The target was the S-adenosylmethionine decarboxylase proenzyme from the Parcubacteria group.

Target sequence: MAAKKTRIYGLHLMIDGYDADKEKLADVSLIYKTLLEMPALINMQHVGFPHIIQFKEAEIAGLSGFIFIVESHISIHTYSNKGFISMDAYSCKTFDPDILIKHIKETFGVQTMETNTVVRGKRFPINFRDPADKHFDSETNKRGNR

Starting minibinder: GLSFHERIRVAAKLGQRIANEYPDYNVTYHPADAAEYPEVDFDPPEEEYTVDFEGEEFTVVKREIPDGLQIFLVMEDDNGNPAVLLLELQPQ

In silico complex, binder last:
């Protein structure tokens, strides 16, 4: 019995940072620079430019931004008045999460940090890689059409 | 001189200072090629001026739209081609 071939799809890093520098969390130019730099730190290429939204309502005041990479995306969300930063790095190629964790901590002055790294798509299909299985035409199948 | 991405960062600083004059608007910051916004050259703006900011020259173009205000910060890319940082301001 031939098993279907699969692989993991990718890696997802989630960072939640607390007690960060409120002025840096509100700085559009810094968020732009950060989103643009982080792909190269993990040997990935950004696609296009950072896209950033500034919210000014007091309850949600902060910045939301993302950048596409060839392999998926990186996003940052800040609640600047709360000193909170949330970051996602998702890629179909592996990377060292500690590189981005250190960069976020240092760039925004994060005092306390929660991080999670999750393997995604554990059964990502690679069925087109089974031409050997497709070449496996048994005589029984051909005789079934006889 | 500054690279294009460094000029965009300078434009973002200027843009945020301009956007601070509109406290009741959320603001989207969107860099783009000027060719993606040909209307910058063809539609009459509500306001247009040049400014030197941190050693870089920008042309500021403001246009009212049905859902808010557009502010274009016009600059050159590394090849001397027109590029913009677009601010889309929408009421909260």

Every structure and every change in binding described here came from computer prediction, and none was measured.

## Trial 1: position 4

The mutation p.Phe4His, in the binder's first helix, was expected to make little difference to binding. Histidine lay against target Phe49 as phenylalanine had, although binder Ile8 lost touch with that ring. A more polar ring seemed tolerable here, and the starting design remained the reference.

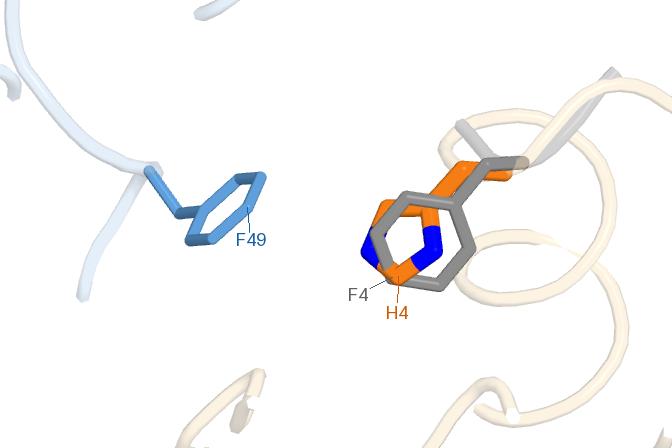
The p.Phe4His mutation beside target Phe49, with the old side chain in gray, the new one in orange and the target in blue. Throughout, dashed lines are the polar contacts of just the one model drawn; the text counts only contacts that most of the models share.

## Trial 2: position 16

Further along that helix, p.Gln16Leu was expected to hurt badly and was dropped. Glutamine had hydrogen-bonded to the target backbone at Ala26 and Val28 while resting against Val28. Leucine, which has no polar tip, only grazed the site. The missing hydrogen bonds probably mattered most, and a new one from binder Tyr25's backbone to target Lys56 did not compensate.

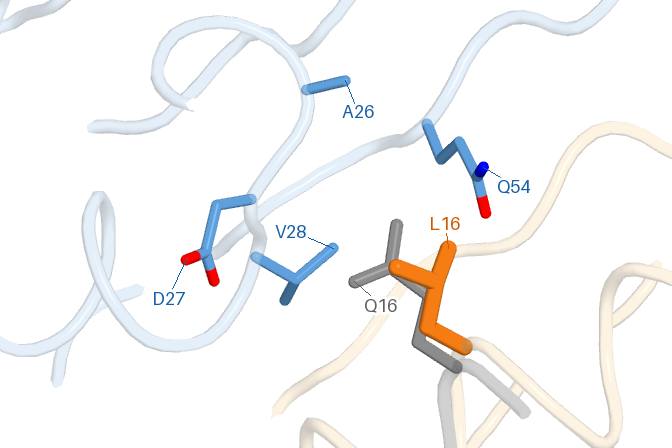
The p.Gln16Leu mutation with target Ala26, Asp27, Val28 and Gln54.

## Trial 3: position 9

With p.Arg9Gln, the prediction was that binding would be helped, and the variant became the reference. Like arginine, this helix glutamine leaned on target Tyr32 and Lys33 and kept a backbone hydrogen bond to Ser29. The contacts therefore did not explain the gain, though removing a positive charge beside Lys33 may have eased repulsion.

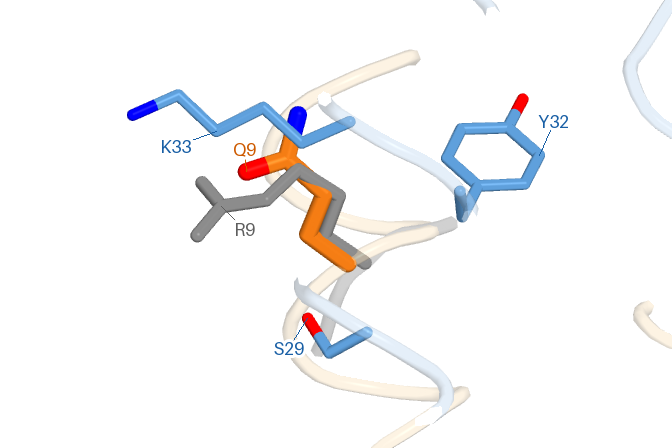
The p.Arg9Gln mutation with target Ser29, Tyr32 and Lys33.

## Trial 4: position 31

In the binder's first strand, p.Pro31Asp was expected to hurt and was not kept. Proline had touched target Tyr32 and Phe49, whereas aspartate touched only Phe49. Binder His5 also lost its hydrogen bond to Tyr32, and binder Gln9 its contact with that ring. A carboxylate was probably a poor match for this aromatic patch.

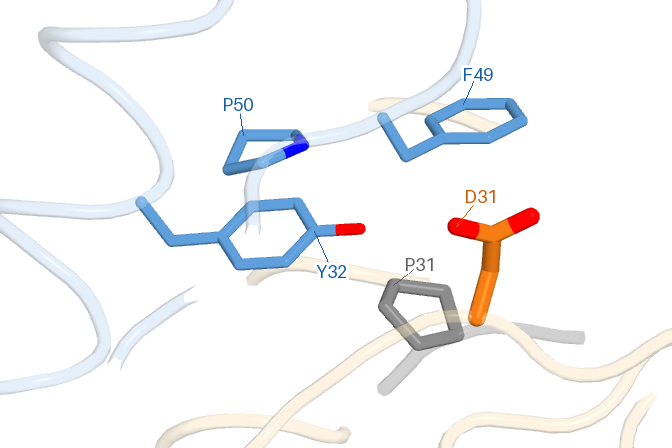
The p.Pro31Asp mutation with target Tyr32, Phe49 and Pro50.

## Trial 5: position 92

At the binder's C-terminus, p.Gln92Leu left predicted binding about the same. Either side chain rested against target Lys56 and Glu57, suggesting that the amide was dispensable. The reference kept its glutamine.

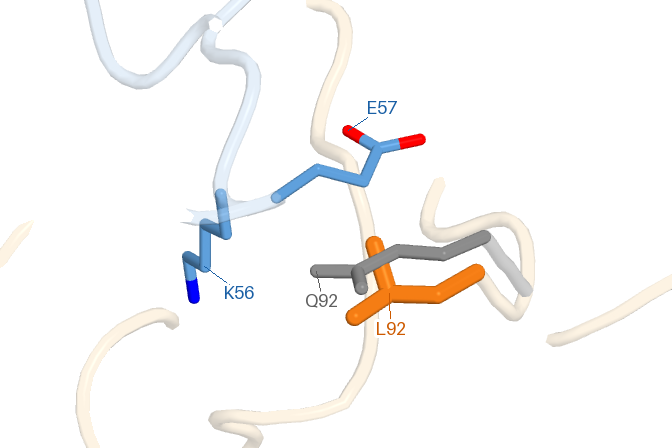
The p.Gln92Leu mutation with target Lys56 and Glu57.

## Trial 6: positions 9, 16, 29 and 31

Together, p.Gln9Phe, p.Gln16Phe, p.Tyr29Leu and p.Pro31Val were expected to hurt severely, and the set was discarded. Binder Phe16 touched target Val28 and Ile52 but could not bond to the backbone, while Phe9 lost the hydrogen bond to target Ser29. Leu29 kept its backbone pairing with target Ile52 but gave up tyrosine's side-chain contacts, and Val31 no longer reached target Tyr32. The loss at position 16 echoed trial 2, though no single mutation could be blamed.

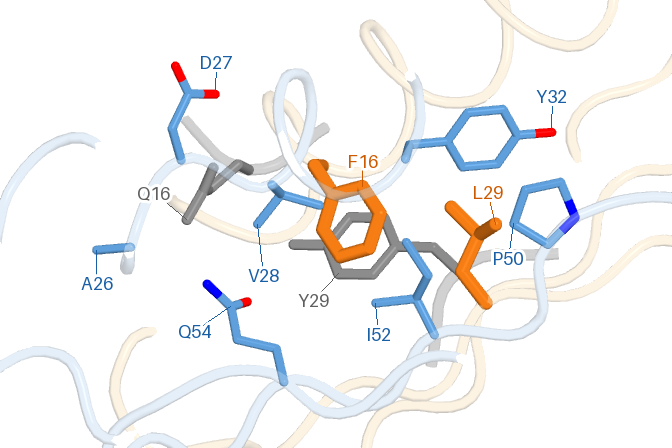
The p.Tyr29Leu and p.Gln16Phe mutations near target Ala26, Val28, Ile52 and Gln54.

## Trial 7: position 9

The mutation p.Gln9Asn was expected to hurt, so glutamine stayed. Asparagine preserved the backbone bond to target Ser29 and the contact with Lys33, but missed Tyr32. Being one methylene shorter, it apparently lacked the reach that glutamine and arginine shared.

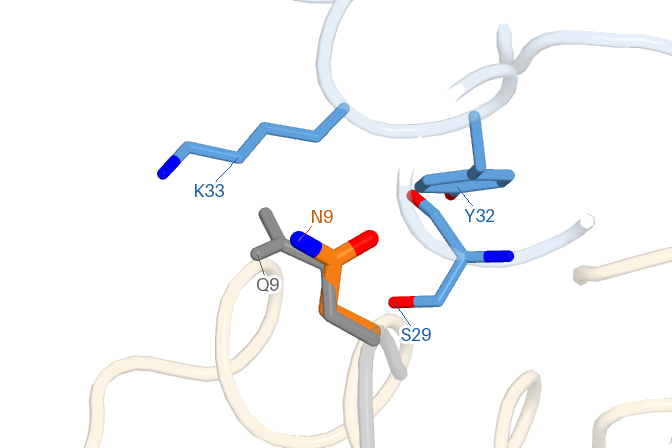
The p.Gln9Asn mutation with target Ser29, Tyr32 and Lys33.

## Trial 8: position 16

For p.Gln16Arg, the forecast was that binding would be hurt greatly, and the reference stood. Arginine bonded to the backbone of target Ala26 and lay against that residue, but lost glutamine's hydrogen bond and contact with Val28. Polarity alone seemed insufficient: the site apparently suited the length of glutamine and its amide, which can both donate and accept hydrogen bonds.

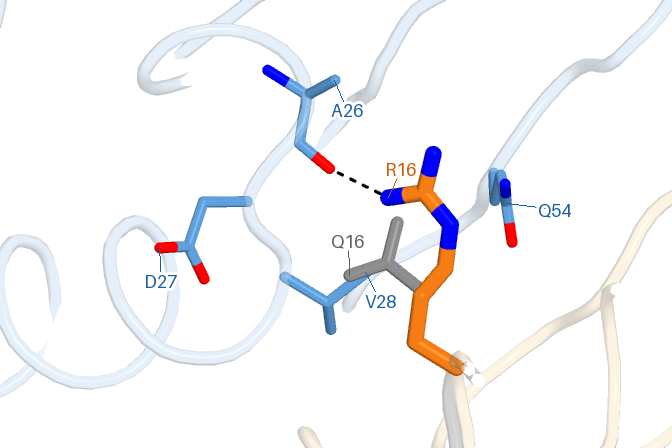
The p.Gln16Arg mutation with target Ala26, Asp27, Val28 and Gln54.

## Trial 9: position 25

In the binder's first strand, p.Tyr25Phe was expected neither to help nor to hurt, and it was set aside. Both residues only brushed target Lys56, so the hydroxyl probably contributed little.

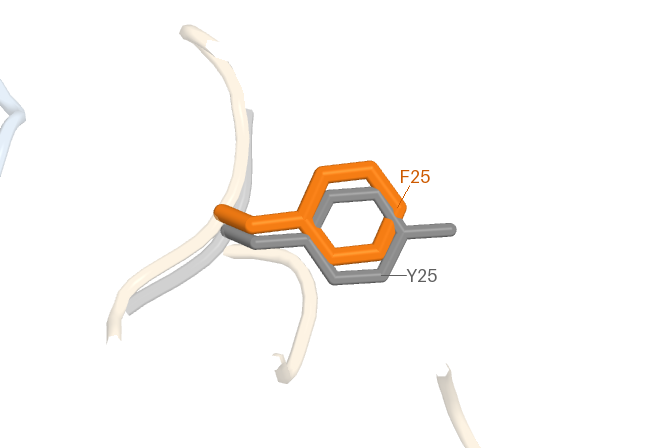
The p.Tyr25Phe mutation, with no target residue near enough to be drawn.

## Trial 10: position 31

On its own, p.Pro31Val was expected to help, giving a new reference. Valine kept the contact with target Phe49 and lost the one with Tyr32. Aspartate had done the same, so these contacts did not account for their opposite outcomes. Valine is nonpolar and favors strands, which plausibly suited both the neighboring ring and the binder's own backbone.

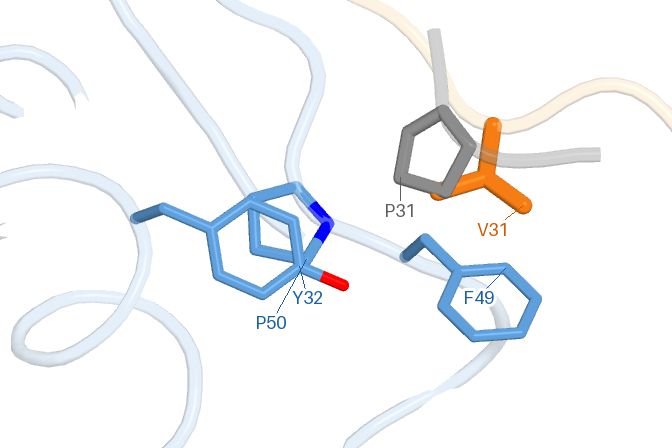
The p.Pro31Val mutation with target Tyr32, Phe49 and Pro50.

## Trial 11: position 29

Predicted binding hardly moved with p.Tyr29Phe, and the reference was unchanged. Phenylalanine still lay against target Val28 and paired with the backbone of Ile52. It gave up tyrosine's side-chain contact with Ile52 and hydrogen bond to Gln54, while binder Tyr25 gained a backbone bond to target Lys56. The hydroxyl appeared to be optional.

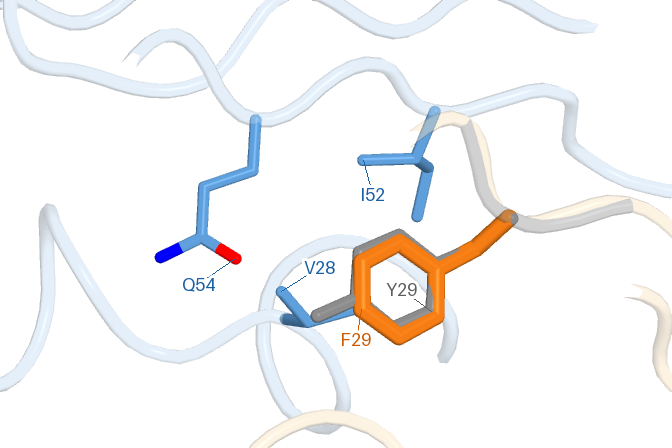
The p.Tyr29Phe mutation with target Val28, Ile52 and Gln54.

## Trial 12: positions 20, 23, 26 and 31

The combination of p.Asn20Asp, p.Pro23Leu, p.Asn26Asp and p.Val31Glu was expected to hurt heavily and was rejected. Binder positions 20 and 23 stayed at the fringe of the interface. Asp26 kept its contacts with target Phe55 and the Lys56 backbone but lost asparagine's hydrogen bond to Glu57, a fellow acid. Glu31 placed a charge against target Phe49, and binder Gln9 slipped off target Tyr32. Either of these acids might have contributed, but neither was tested alone.

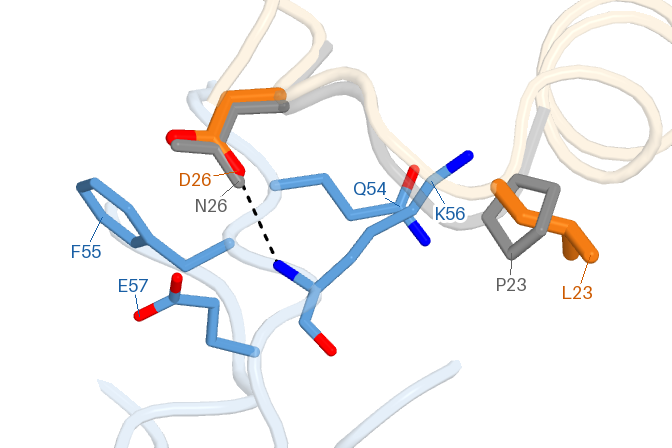
The p.Asn26Asp and p.Pro23Leu mutations with target Gln54, Phe55, Lys56 and Glu57.

## Trial 13: positions 5, 13, 26 and 28

A variant carrying p.His5Phe, p.Lys13His, p.Asn26Trp and p.Thr28Met was expected to hurt binding greatly and went no further. Binder Phe5 added target His46 to its contacts with Leu36 and Phe49, and Met28 covered target His51 and Ile53 as threonine had. However, His13 drew back from target Ser29, and Gln9 from Tyr32. Trp26 still touched target Phe55 but made no hydrogen bonds to Lys56 or Glu57. The added bulk seemingly could not offset these losses, whose separate costs remained unknown.

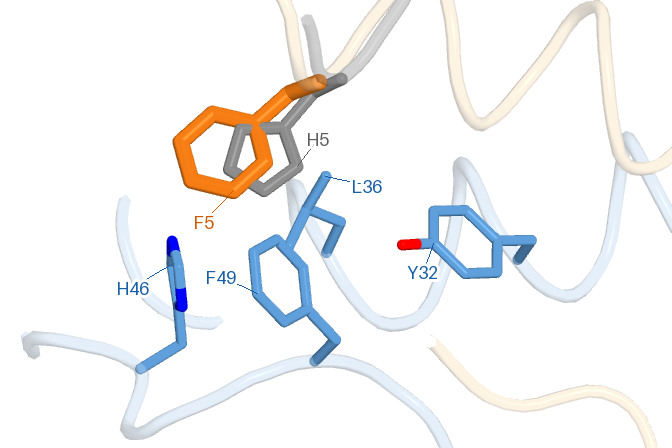
The p.His5Phe mutation with target Tyr32, Leu36, His46 and Phe49.

## Trial 14: positions 12, 13, 16 and 26

Made at once, p.Ala12Thr, p.Lys13Tyr, p.Gln16His and p.Asn26Lys were expected to hurt severely and were abandoned. The complex could not be modelled reliably, so the new contacts were unknown. In the reference, binder Ala12 and Lys13 had rested on target Ser29, while Gln16 and Asn26 had bonded to the target backbone. Crowding and lost hydrogen bonds were both possible causes.

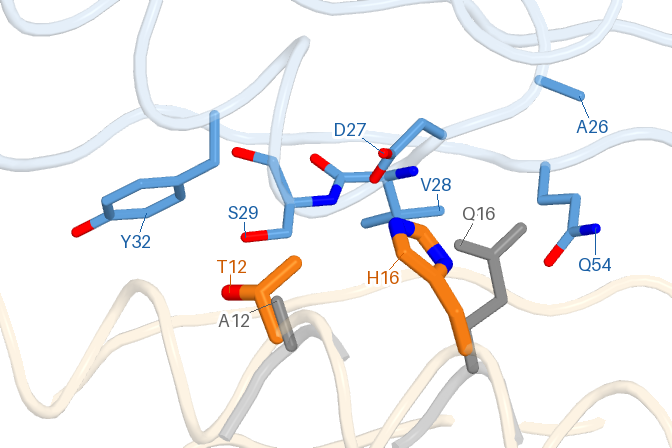
The p.Gln16His and p.Ala12Thr mutations, laid onto the earlier design's pose, near target Ala26, Val28, Ser29 and Tyr32.

## Trial 15: position 20

Taken alone, p.Asn20Asp had no appreciable predicted effect and was not adopted. This helix residue had skimmed target Gln54 and Lys56, and as aspartate it skimmed only Lys56. It was probably too peripheral for the charge to matter much.

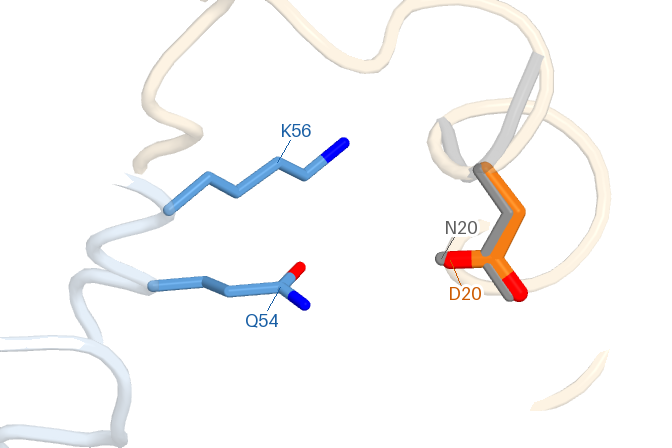
The p.Asn20Asp mutation with target Gln54 and Lys56.

## Trial 16: positions 8, 9, 12 and 16

The helix mutations p.Ile8Leu, p.Gln9Asp, p.Ala12Thr and p.Gln16Tyr were jointly expected to hurt badly, leaving the reference in place. Again, no trustworthy binding arrangement emerged. The original residues had lined the target's Ala26, Val28, Ser29, Tyr32, Lys33 and Phe49. Shortening position 9 and replacing Gln16 had each been unfavorable before, making them reasonable but unproven suspects.

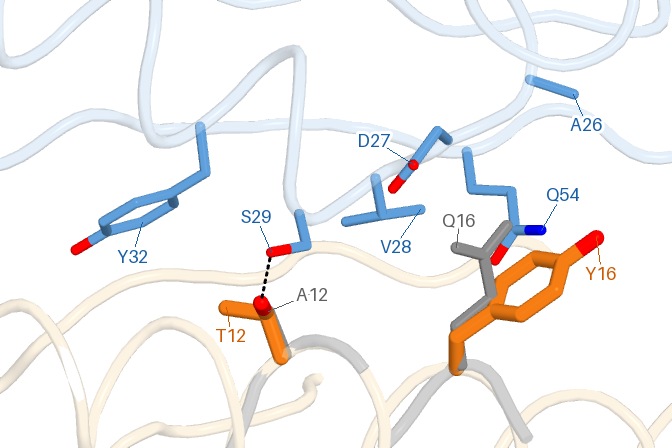
The p.Gln16Tyr and p.Ala12Thr mutations near target Ala26, Val28, Ser29 and Tyr32.

## Trial 17: positions 20, 29, 30 and 79

Combining p.Asn20Asp, p.Tyr29Phe, p.His30Thr and p.Asn79Asp was expected to help, and all were carried into the new reference. Binder Asp20 stayed peripheral, and Phe29 behaved as in trial 11, with Tyr25 again gaining its backbone bond to target Lys56. Thr30 lay against target His51 as histidine had, and loop residue 79 made no lasting target contact before or after.

The first two mutations had been neutral individually, which pointed to the other two or to a joint effect. Threonine's preference for strands may have played a part, but the contacts offered no clear explanation.

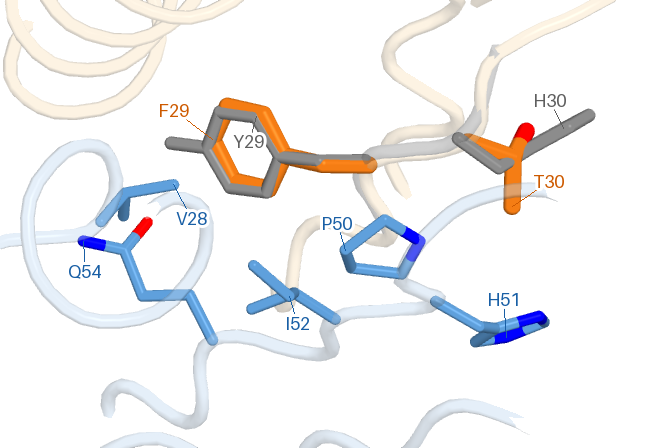
The p.Tyr29Phe and p.His30Thr mutations with target Val28, His51, Ile52 and Gln54.

## Trial 18: position 19

In the binder's first helix, p.Ala19Tyr was expected to hurt, so alanine was retained. Tyrosine kept the backbone bond to target Lys56, lay against Gln54 and Lys56, and bonded to the Gln54 backbone. Other contacts appeared too, including a salt bridge from binder Asp20 to Lys56. Yet binder Tyr22 and Tyr25 lost their backbone bonds to Lys56, and Gln92 lost touch with it. The large ring may have displaced that lysine from a better arrangement.

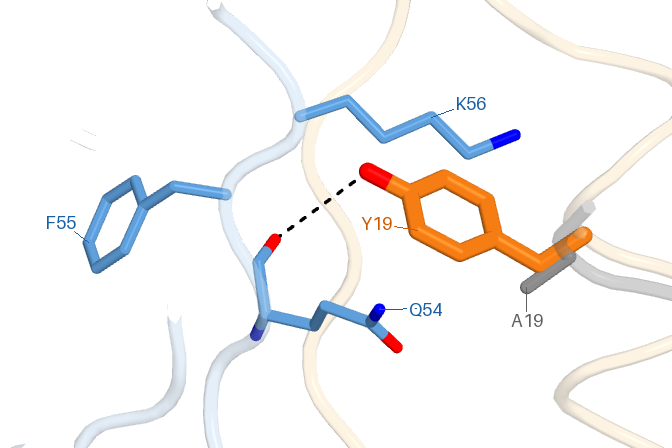
The p.Ala19Tyr mutation with target Gln54, Phe55 and Lys56.

## The final design and what the predictions favored

The best design came from trial 17 and carried p.Arg9Gln, p.Asn20Asp, p.Tyr29Phe, p.His30Thr, p.Pro31Val and p.Asn79Asp. It was predicted to bind far better than the starting design, with a confidently modelled interface.

Final sequence: GLSFHERIQVAAKLGQRIADEYPDYNVTFTVADAAEYPEVDFDPPEEEYTVDFEGEEFTVVKREIPDGLQIFLVMEDDDGNPAVLLLELQPQ

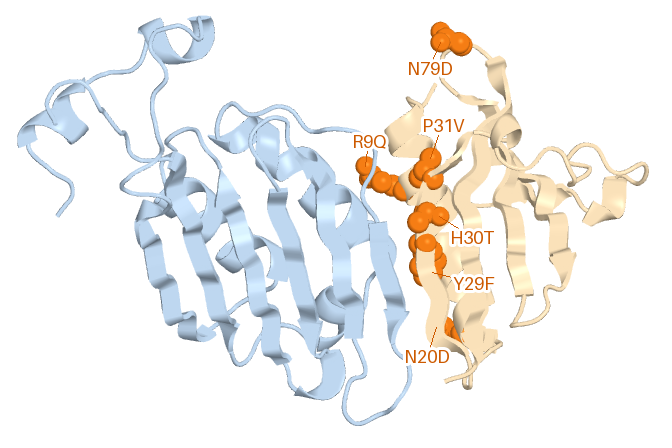
The whole final complex, with the target in pale blue, the binder in pale orange and the side chains that differ from the start as orange spheres.

The predictions favored a binder that presented a helix and a strand side by side. On the helix, the clearest requirement was Gln16, whose amide bonded to the target backbone at Ala26 and Val28. Every variant that replaced it fared much worse. Position 9 did best with glutamine, which was uncharged beside target Lys33 and long enough to reach Tyr32. Binder residues 4, 5 and 8 covered the target's hydrophobic patch of Tyr32, Leu36 and Phe49.

On the strand, the favored design paired the backbones of Val27 and Phe29 with target Gln54 and Ile52. Either tyrosine or phenylalanine served at position 29 against target Val28, and nonpolar valine did best at 31 against Phe49. Asn26, which bonded to the target's Lys56 backbone, was replaced only in unsuccessful combinations, so the case for keeping it was less certain. Positions 4, 20, 25 and 92 tolerated the substitutions tried.

The predictions argued against an acid at position 31, a shorter side chain at 9, any of the tested replacements for Gln16, and bulk at 19, where alanine left the binder's backbone bonds to target Lys56 intact.